# Reading a Recombinase Surface Through a Nanobody

## The surface under the binder

The patch of target that this nanobody covers is mostly greasy, built from helix faces and the loops beside them, with a few charged residues among the oily ones. The target is a resolvase/invertase-type recombinase catalytic domain from Desulfitobacteriaceae, a family of enzymes that cut and rejoin DNA. Nothing here was measured: the structures and the effects of every substitution are computed.

Target sequence: MGDEKRAWTYYRVANGDPELMEAQRNELLRHAKSLGYKVVGESYDTGSGRCMDREGIKEVSAAAASGQQMDAVLIKKVSCLGRDILPTLAYIAQLNRWGVEAVSIAEGTIRITAPNEAIDNIIDTIQM

Starting nanobody: EVQLVESGGGLVQAGGSLRLSCVASGISGDLNLAAWYRQPPGNERDWVATILGESTYYADSVKGRFTVSRDNAKNTLYLQMNSLEPEDTATYYCWDIQRNIWGQGTLVTVSS

Residues are numbered sequentially along each chain. On the target, helices supply V78, I85, L86, L89, A118 and I119, while loops supply E107, I110, R111, I112 and A114, among others. On the binder, L33 in CDR1 sits against L89 and I112. Framework W47 covers I85 and L86, and in CDR2 L52 meets V78, E107 and I110 while Y57 rests on I85. In CDR3, W95 lies on A118, I97 on I112 and N100 on A114. Two side chains hydrogen-bond to the target's backbone: N32 at E107 and Q98 at R111.

This starting nanobody is the first working design. Each mutant below is compared with the working design of its moment, and replaces it only if predicted to bind better.

## CDR1 and CDR3 beside R111

What happens with S28T/Q98D? S28, in CDR1, has no steady contact with the target. Q98, in CDR3, uses its side chain to hydrogen-bond to the backbone of R111.

Result: the mutant is predicted to bind worse, by a plain margin, and the working design stays. The model no longer places the binder with confidence, so no new contacts can be read. Aspartate is shorter than glutamine and charged, so it may not replace the lost hydrogen bond.

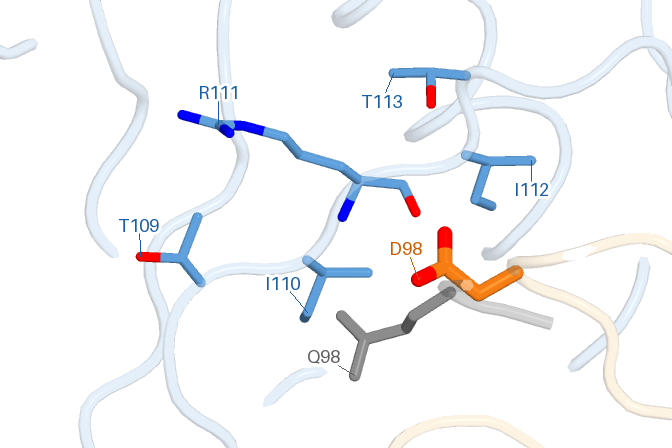
Close-up of Q98D, with the old side chain gray, the new one orange, and target residues T109, I110, R111, I112 and T113 blue. Throughout, dashed lines are the polar contacts of just the one model drawn; only those that persist from model to model count as bonds in the text.

## CDR2 over V78 and I85

Now consider L52N/Y57W. L52 nestles among V78, E107 and I110, and Y57 lies on I85. Can one position turn polar while the other gains a larger aromatic ring?

Result: predicted affinity falls sharply, and the working design is kept. The mutant's placement is uncertain. Polar asparagine is probably a poor partner for V78 and I110, though the pair was tested only together.

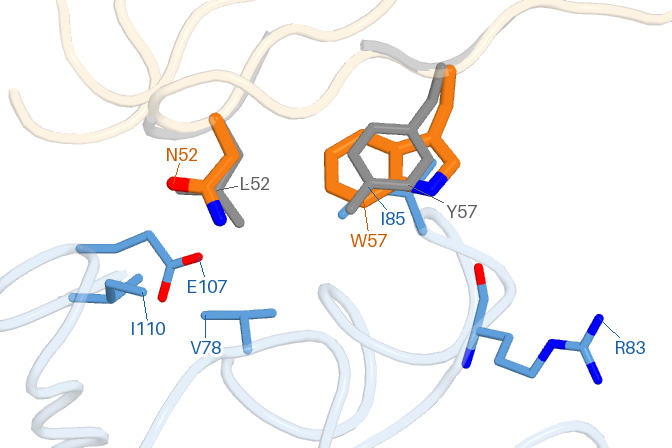
Close-up of L52N and Y57W, laid onto the earlier design's pose, with target residues V78, R83, I85, E107 and I110.

Would staying greasy help? L52I/Y57I/I97F alters the same two CDR2 contacts, plus I97, which touches I112 from CDR3.

Result: the combination is predicted to be highly damaging, so nothing carries forward. No reliable set of contacts emerges. Isoleucine at 57 gives up the aromatic ring over I85, which may contribute, but the three effects cannot be separated.

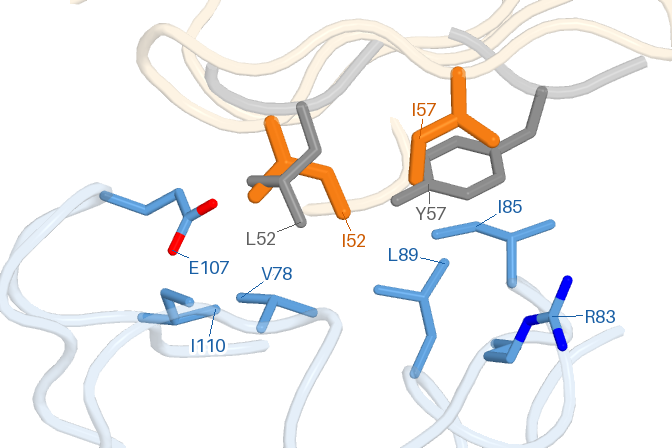
Close-up of L52I and Y57I, with target residues V78, R83, I85, L89, E107 and I110.

## The middle of the interface, around L89 and I112

L33M/W95Y/Q98A touches three contacts at once: L33 against L89 and I112, W95 against A118, and the Q98 side-chain hydrogen bond to the R111 backbone. How much change can the center absorb?

Result: a large loss of predicted affinity, and the working design is unchanged. The model cannot settle on how this mutant sits. Alanine's side chain cannot hydrogen-bond, so the link at R111 is one likely casualty.

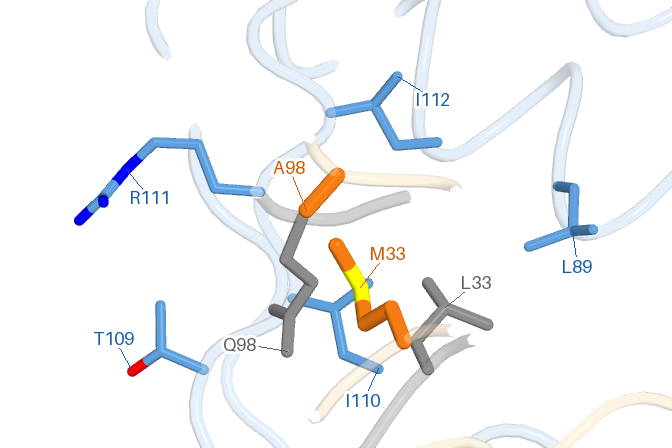
Close-up of L33M and Q98A, with target residues L89, T109, I110, R111 and I112.

What of T50N/L52I/I97P? T50, in CDR2, only grazes I85 and L89. L52 has its contacts with V78, E107 and I110, and I97 its contact with I112.

Result: the mutant is expected to reduce affinity greatly, and it is set aside. Its pose is not trustworthy. Proline restricts the backbone, which may disturb CDR3, but the other two substitutions could also share the blame.

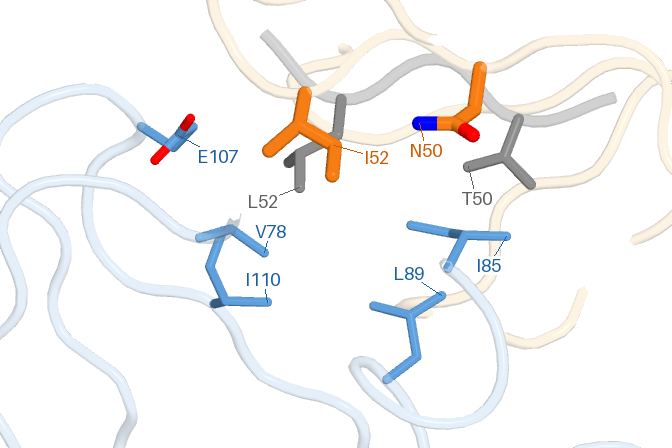
Close-up of T50N and L52I, with target residues V78, I85, L89, E107 and I110.

Next comes charge, in L33R/N100D. L33 packs between L89 and I112; N100 touches A114. Does this surface accept a positive charge at the first position and a negative one at the second?

Result: predicted to be severely damaging; the working design remains. No dependable contacts can be described. Burying arginine's charge against L89 and I112 is probably costly.

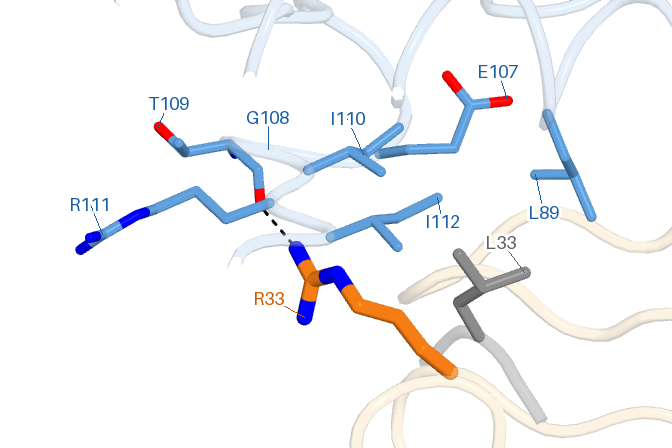
Close-up of L33R, with target residues L89, E107, G108, T109, I110, R111 and I112.

T50E/N100L reverses part of that idea, adding charge where T50 brushes I85 and L89, and grease where N100 meets A114. Which way does it go?

Result: predicted affinity drops by a large amount, leaving the working design in place. Again the model is unsure of the arrangement. Glutamate's charge is likely unwelcome near two greasy residues, although N100L may matter too.

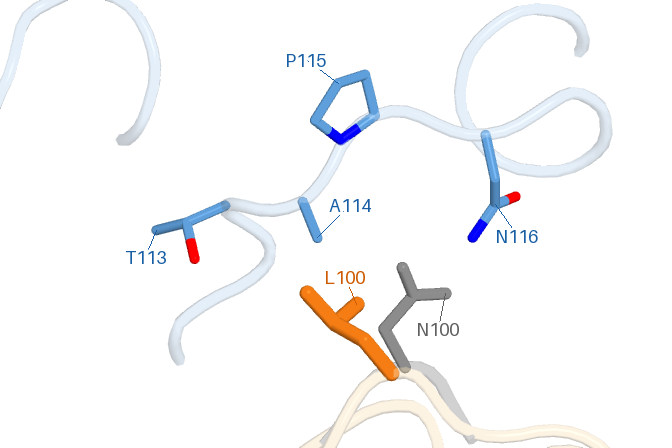
Close-up of N100L, laid onto the earlier design's pose, with target residues T113, A114, P115 and N116.

Could L33F/Y57L work by trading shapes while staying greasy? L33 contacts L89 and I112, and Y57 covers I85.

Result: this mutant is predicted to bind far worse and is not adopted. The computed placement carries little confidence. Phenylalanine is bulkier than leucine and may fit poorly between L89 and I112, while position 57 loses its ring.

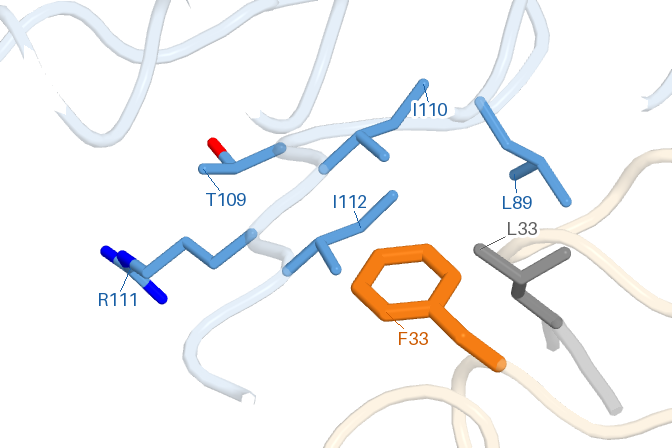
Close-up of L33F, with target residues L89, T109, I110, R111 and I112.

L33H/L52D makes two leucines polar: the one at L89 and I112, and the one at V78, E107 and I110. What should a reader expect?

Result: a heavy predicted loss, with the working design retained. The new side chains cannot be placed reliably. Aspartate would bring a negative charge toward the target's own negative E107, a likely source of repulsion.

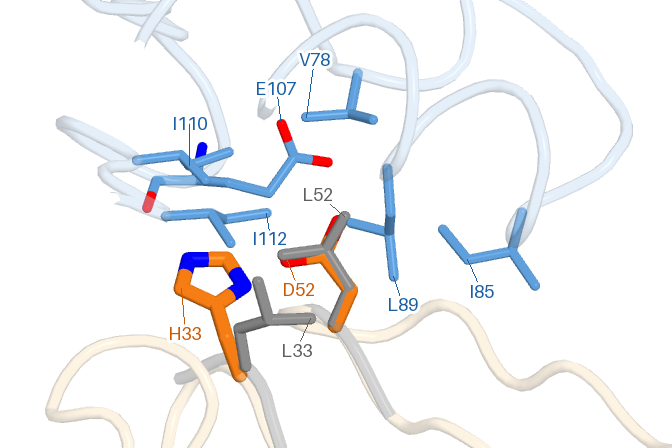
Close-up of L33H and L52D, laid onto the earlier design's pose, with target residues V78, I85, L89, E107, I110 and I112.

## Around the edge, from E107 to A114

L52S/N100W shrinks one contact and enlarges another. L52 fills the space by V78, E107 and I110; N100 sits on A114. Is the exchange worthwhile?

Result: it is predicted to be strongly damaging, and the working design holds. Where the mutant's side chains go is unclear. Serine is small and polar, so it probably covers V78 and I110 poorly; tryptophan's bulk may add to the trouble.

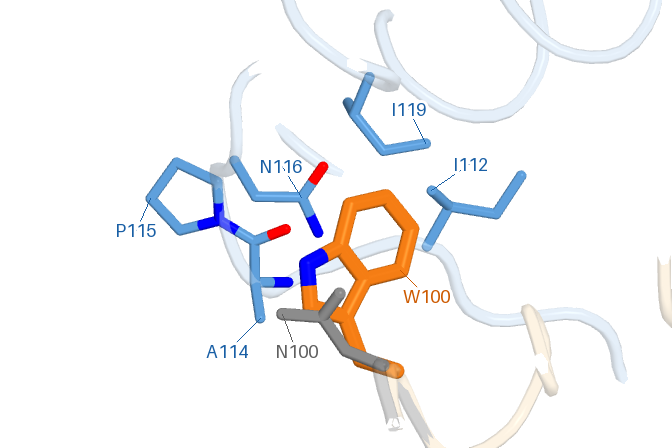
Close-up of N100W, laid onto the earlier design's pose, with target residues I112, A114, P115, N116 and I119.

In N32Y/Y57R/Q98L, two substitutions fall on side-chain hydrogen bonds, N32 to the E107 backbone and Q98 to the R111 backbone. The third replaces the ring on I85. Can the binder do without all three?

Result: predicted affinity falls far below that of the working design, which stays. The interface is not confidently modelled. Leucine's side chain cannot form the hydrogen bond at R111, and arginine brings charge to greasy I85; either could contribute.

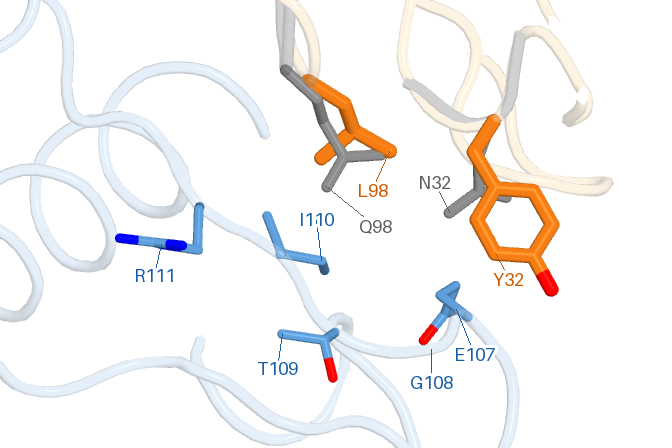
Close-up of N32Y and Q98L, laid onto the earlier design's pose, with target residues E107, G108, T109, I110 and R111.

L33W/Y57R places a large ring where L33 met L89 and I112, and again puts arginine where Y57 met I85. Does a different partner change the picture?

Result: the mutant is expected to reduce affinity markedly and is dropped. Its contacts remain unresolved. Tryptophan is much larger than leucine and may not fit, while arginine's charge again suits I85 poorly.

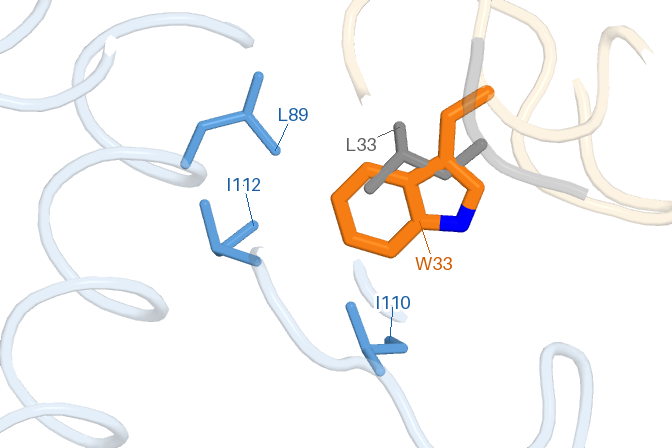
Close-up of L33W, with target residues L89, I110 and I112.

How about N32Y/I97L/N100A? The old residues are N32, bonded to the E107 backbone; I97, resting on I112; and N100, against A114.

Result: predicted to bind far worse, so the working design does not change. The model offers no firm pose. Alanine is smaller than asparagine and may cover A114 less well, but the contacts do not show which substitution is responsible.

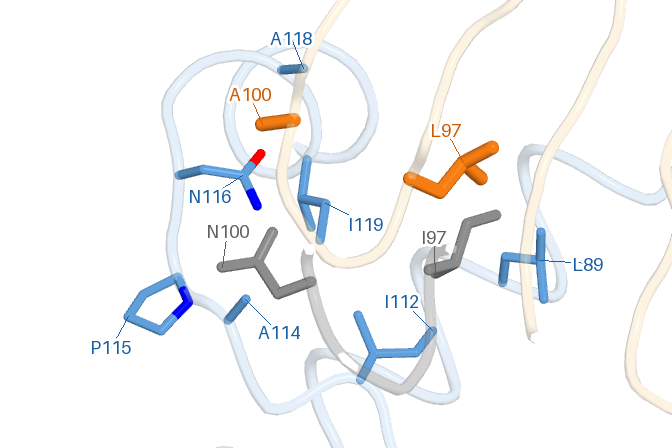
Close-up of I97L and N100A, with target residues L89, I112, A114, P115, N116, A118 and I119.

## CDR2 at I85, CDR3 at I112

Y57W/I97L pairs two substitutions already met in other company. Y57 lies on I85 and I97 on I112. What do they do together?

Result: predicted affinity rises by a large amount, and Y57W/I97L becomes the working design. W57 still covers I85. L97 now packs against A114, and its backbone hydrogen-bonds with the backbones of T113 and A114. N100 gains a backbone hydrogen bond to T113 and packs there too, while the Q98 side-chain bond to R111 disappears. The added backbone bonds probably outweigh that loss, though the credit cannot be divided between the two substitutions.

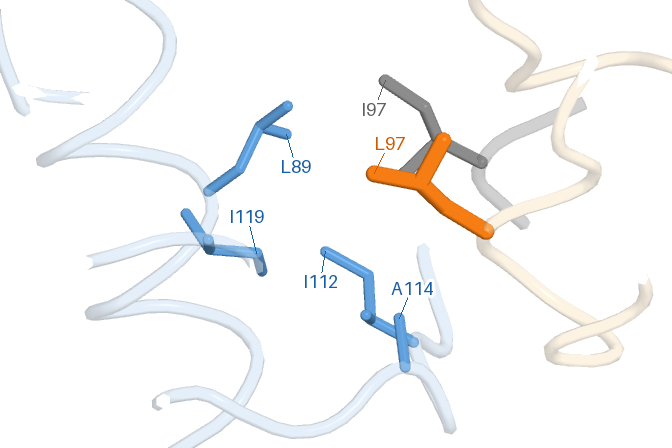
Close-up of I97L, with target residues L89, I112, A114 and I119.

## CDR1 beside E107

S28T/N32K/A34M stays within CDR1. In the current working design, N32 barely reaches E107, and neither S28 nor A34 has a steady target contact. Does a lysine help here?

Result: the mutant is predicted to be advantageous by a plain margin, and all three substitutions carry forward. K32 now uses its side chain to hydrogen-bond to the backbones of E107 and T109. Lysine's length and positive charge plausibly suit this spot near acidic E107. T28 and M34 still make no steady contact, so their share is unknown.

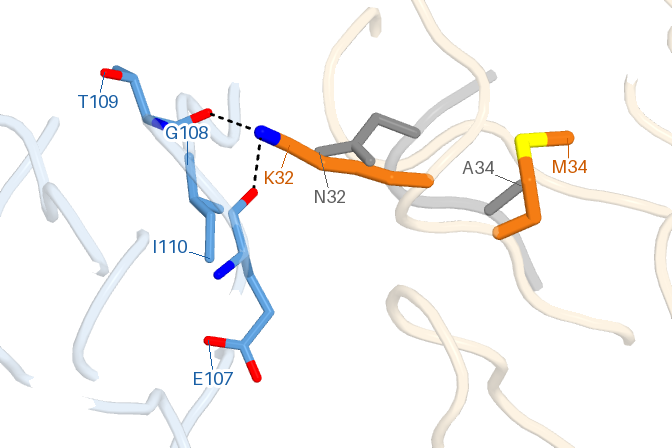
Close-up of N32K and A34M, with target residues E107, G108, T109 and I110.

## CDR2 beside V78, CDR3 beside T113

T50S/L52P/I101A combines a light touch on I85 and L89, the L52 contact with V78, E107 and I110, and I101, a CDR3 residue without steady target contact. Is there slack here?

Result: a large predicted loss; the working design is kept. The model loses its confident placement. Proline's rigidity may distort CDR2, and it offers less greasy bulk than leucine.

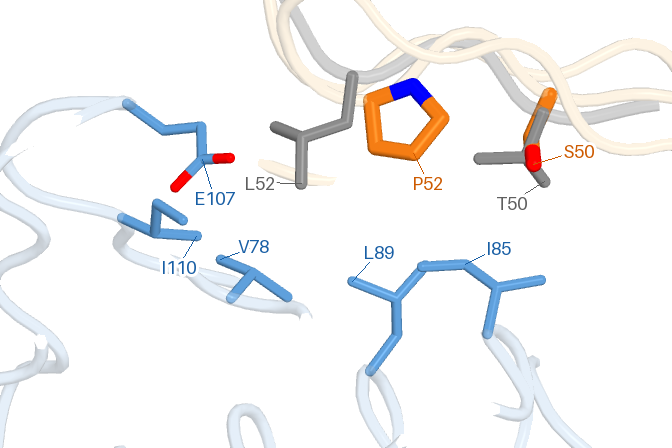
Close-up of T50S and L52P, laid onto the earlier design's pose, with target residues V78, I85, L89, E107 and I110.

Finally, L52Y/N100Q/I101L enlarges L52 beside V78, E107 and I110. It also lengthens N100, which has a backbone hydrogen bond to T113 and packs on T113 and A114, and reshapes I101, which has no steady contact. Is there room?

Result: predicted to be highly damaging, so the working design stands. No confident new contacts appear. Tyrosine is larger and more polar than leucine and may not fit the space at 52.

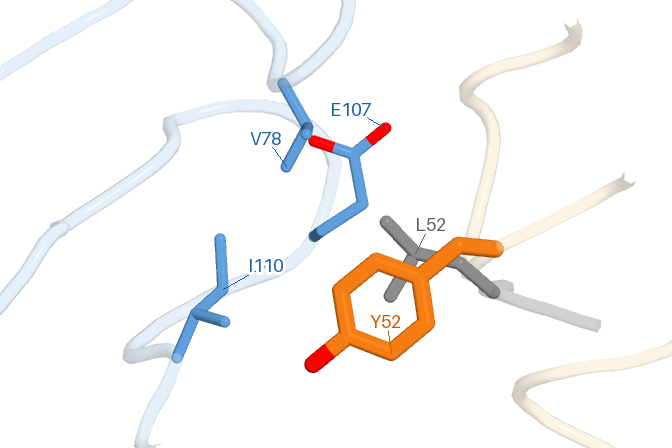
Close-up of L52Y, with target residues V78, E107 and I110.

The best design overall is therefore the starting nanobody carrying S28T/N32K/A34M/Y57W/I97L, with a predicted affinity far above the start.

Final nanobody: EVQLVESGGGLVQAGGSLRLSCVASGITGDLKLMAWYRQPPGNERDWVATILGESTWYADSVKGRFTVSRDNAKNTLYLQMNSLEPEDTATYYCWDLQRNIWGQGTLVTVSS

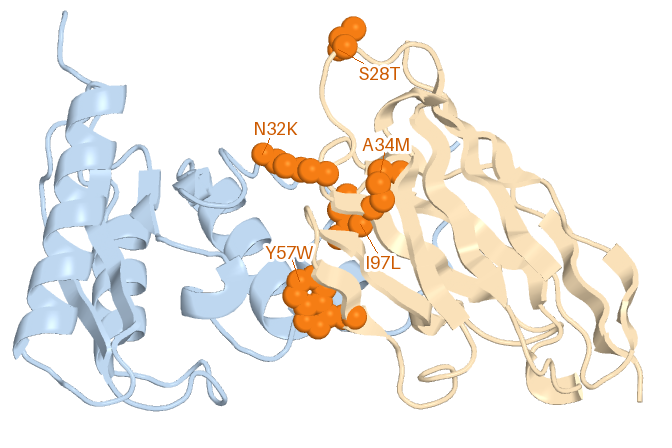
The whole final complex, with the target pale blue, the binder pale orange, and the side chains that differ from the start shown as orange spheres.

## What this target wants from a binder

The predictions favor a greasy core with hydrogen bonds around it. Leucine is the favored side chain at 33, against L89 and I112, and at 52, against V78, E107 and I110. Every replacement tried at either position, whether polar, charged or greasy, came in a mutant predicted to be far worse, but never alone, so the evidence is consistent rather than conclusive.

At 57, an aromatic residue over I85 is favored. Tryptophan succeeds beside L97, while isoleucine, leucine and arginine appear only in failures. At 97, leucine is favored when CDR3 can bond along T113 and A114; phenylalanine and proline fared badly in mixed mutants. Asparagine at 100 is best left alone, since no replacement was predicted to help.

Near E107, lysine at 32 is the favored choice, and tyrosine did poorly in both its combinations. Q98 deserves caution: its replacements all fared worse, yet its side-chain bond to R111 is absent from the better designs, where its backbone bonds to T113 instead. W95 and T50 also look safest unchanged, though again no substitution there was isolated.

Above all, avoid placing charge against I85, L89 or I112, and avoid disturbing several core contacts at once. Whether any of these designs truly binds remains unknown.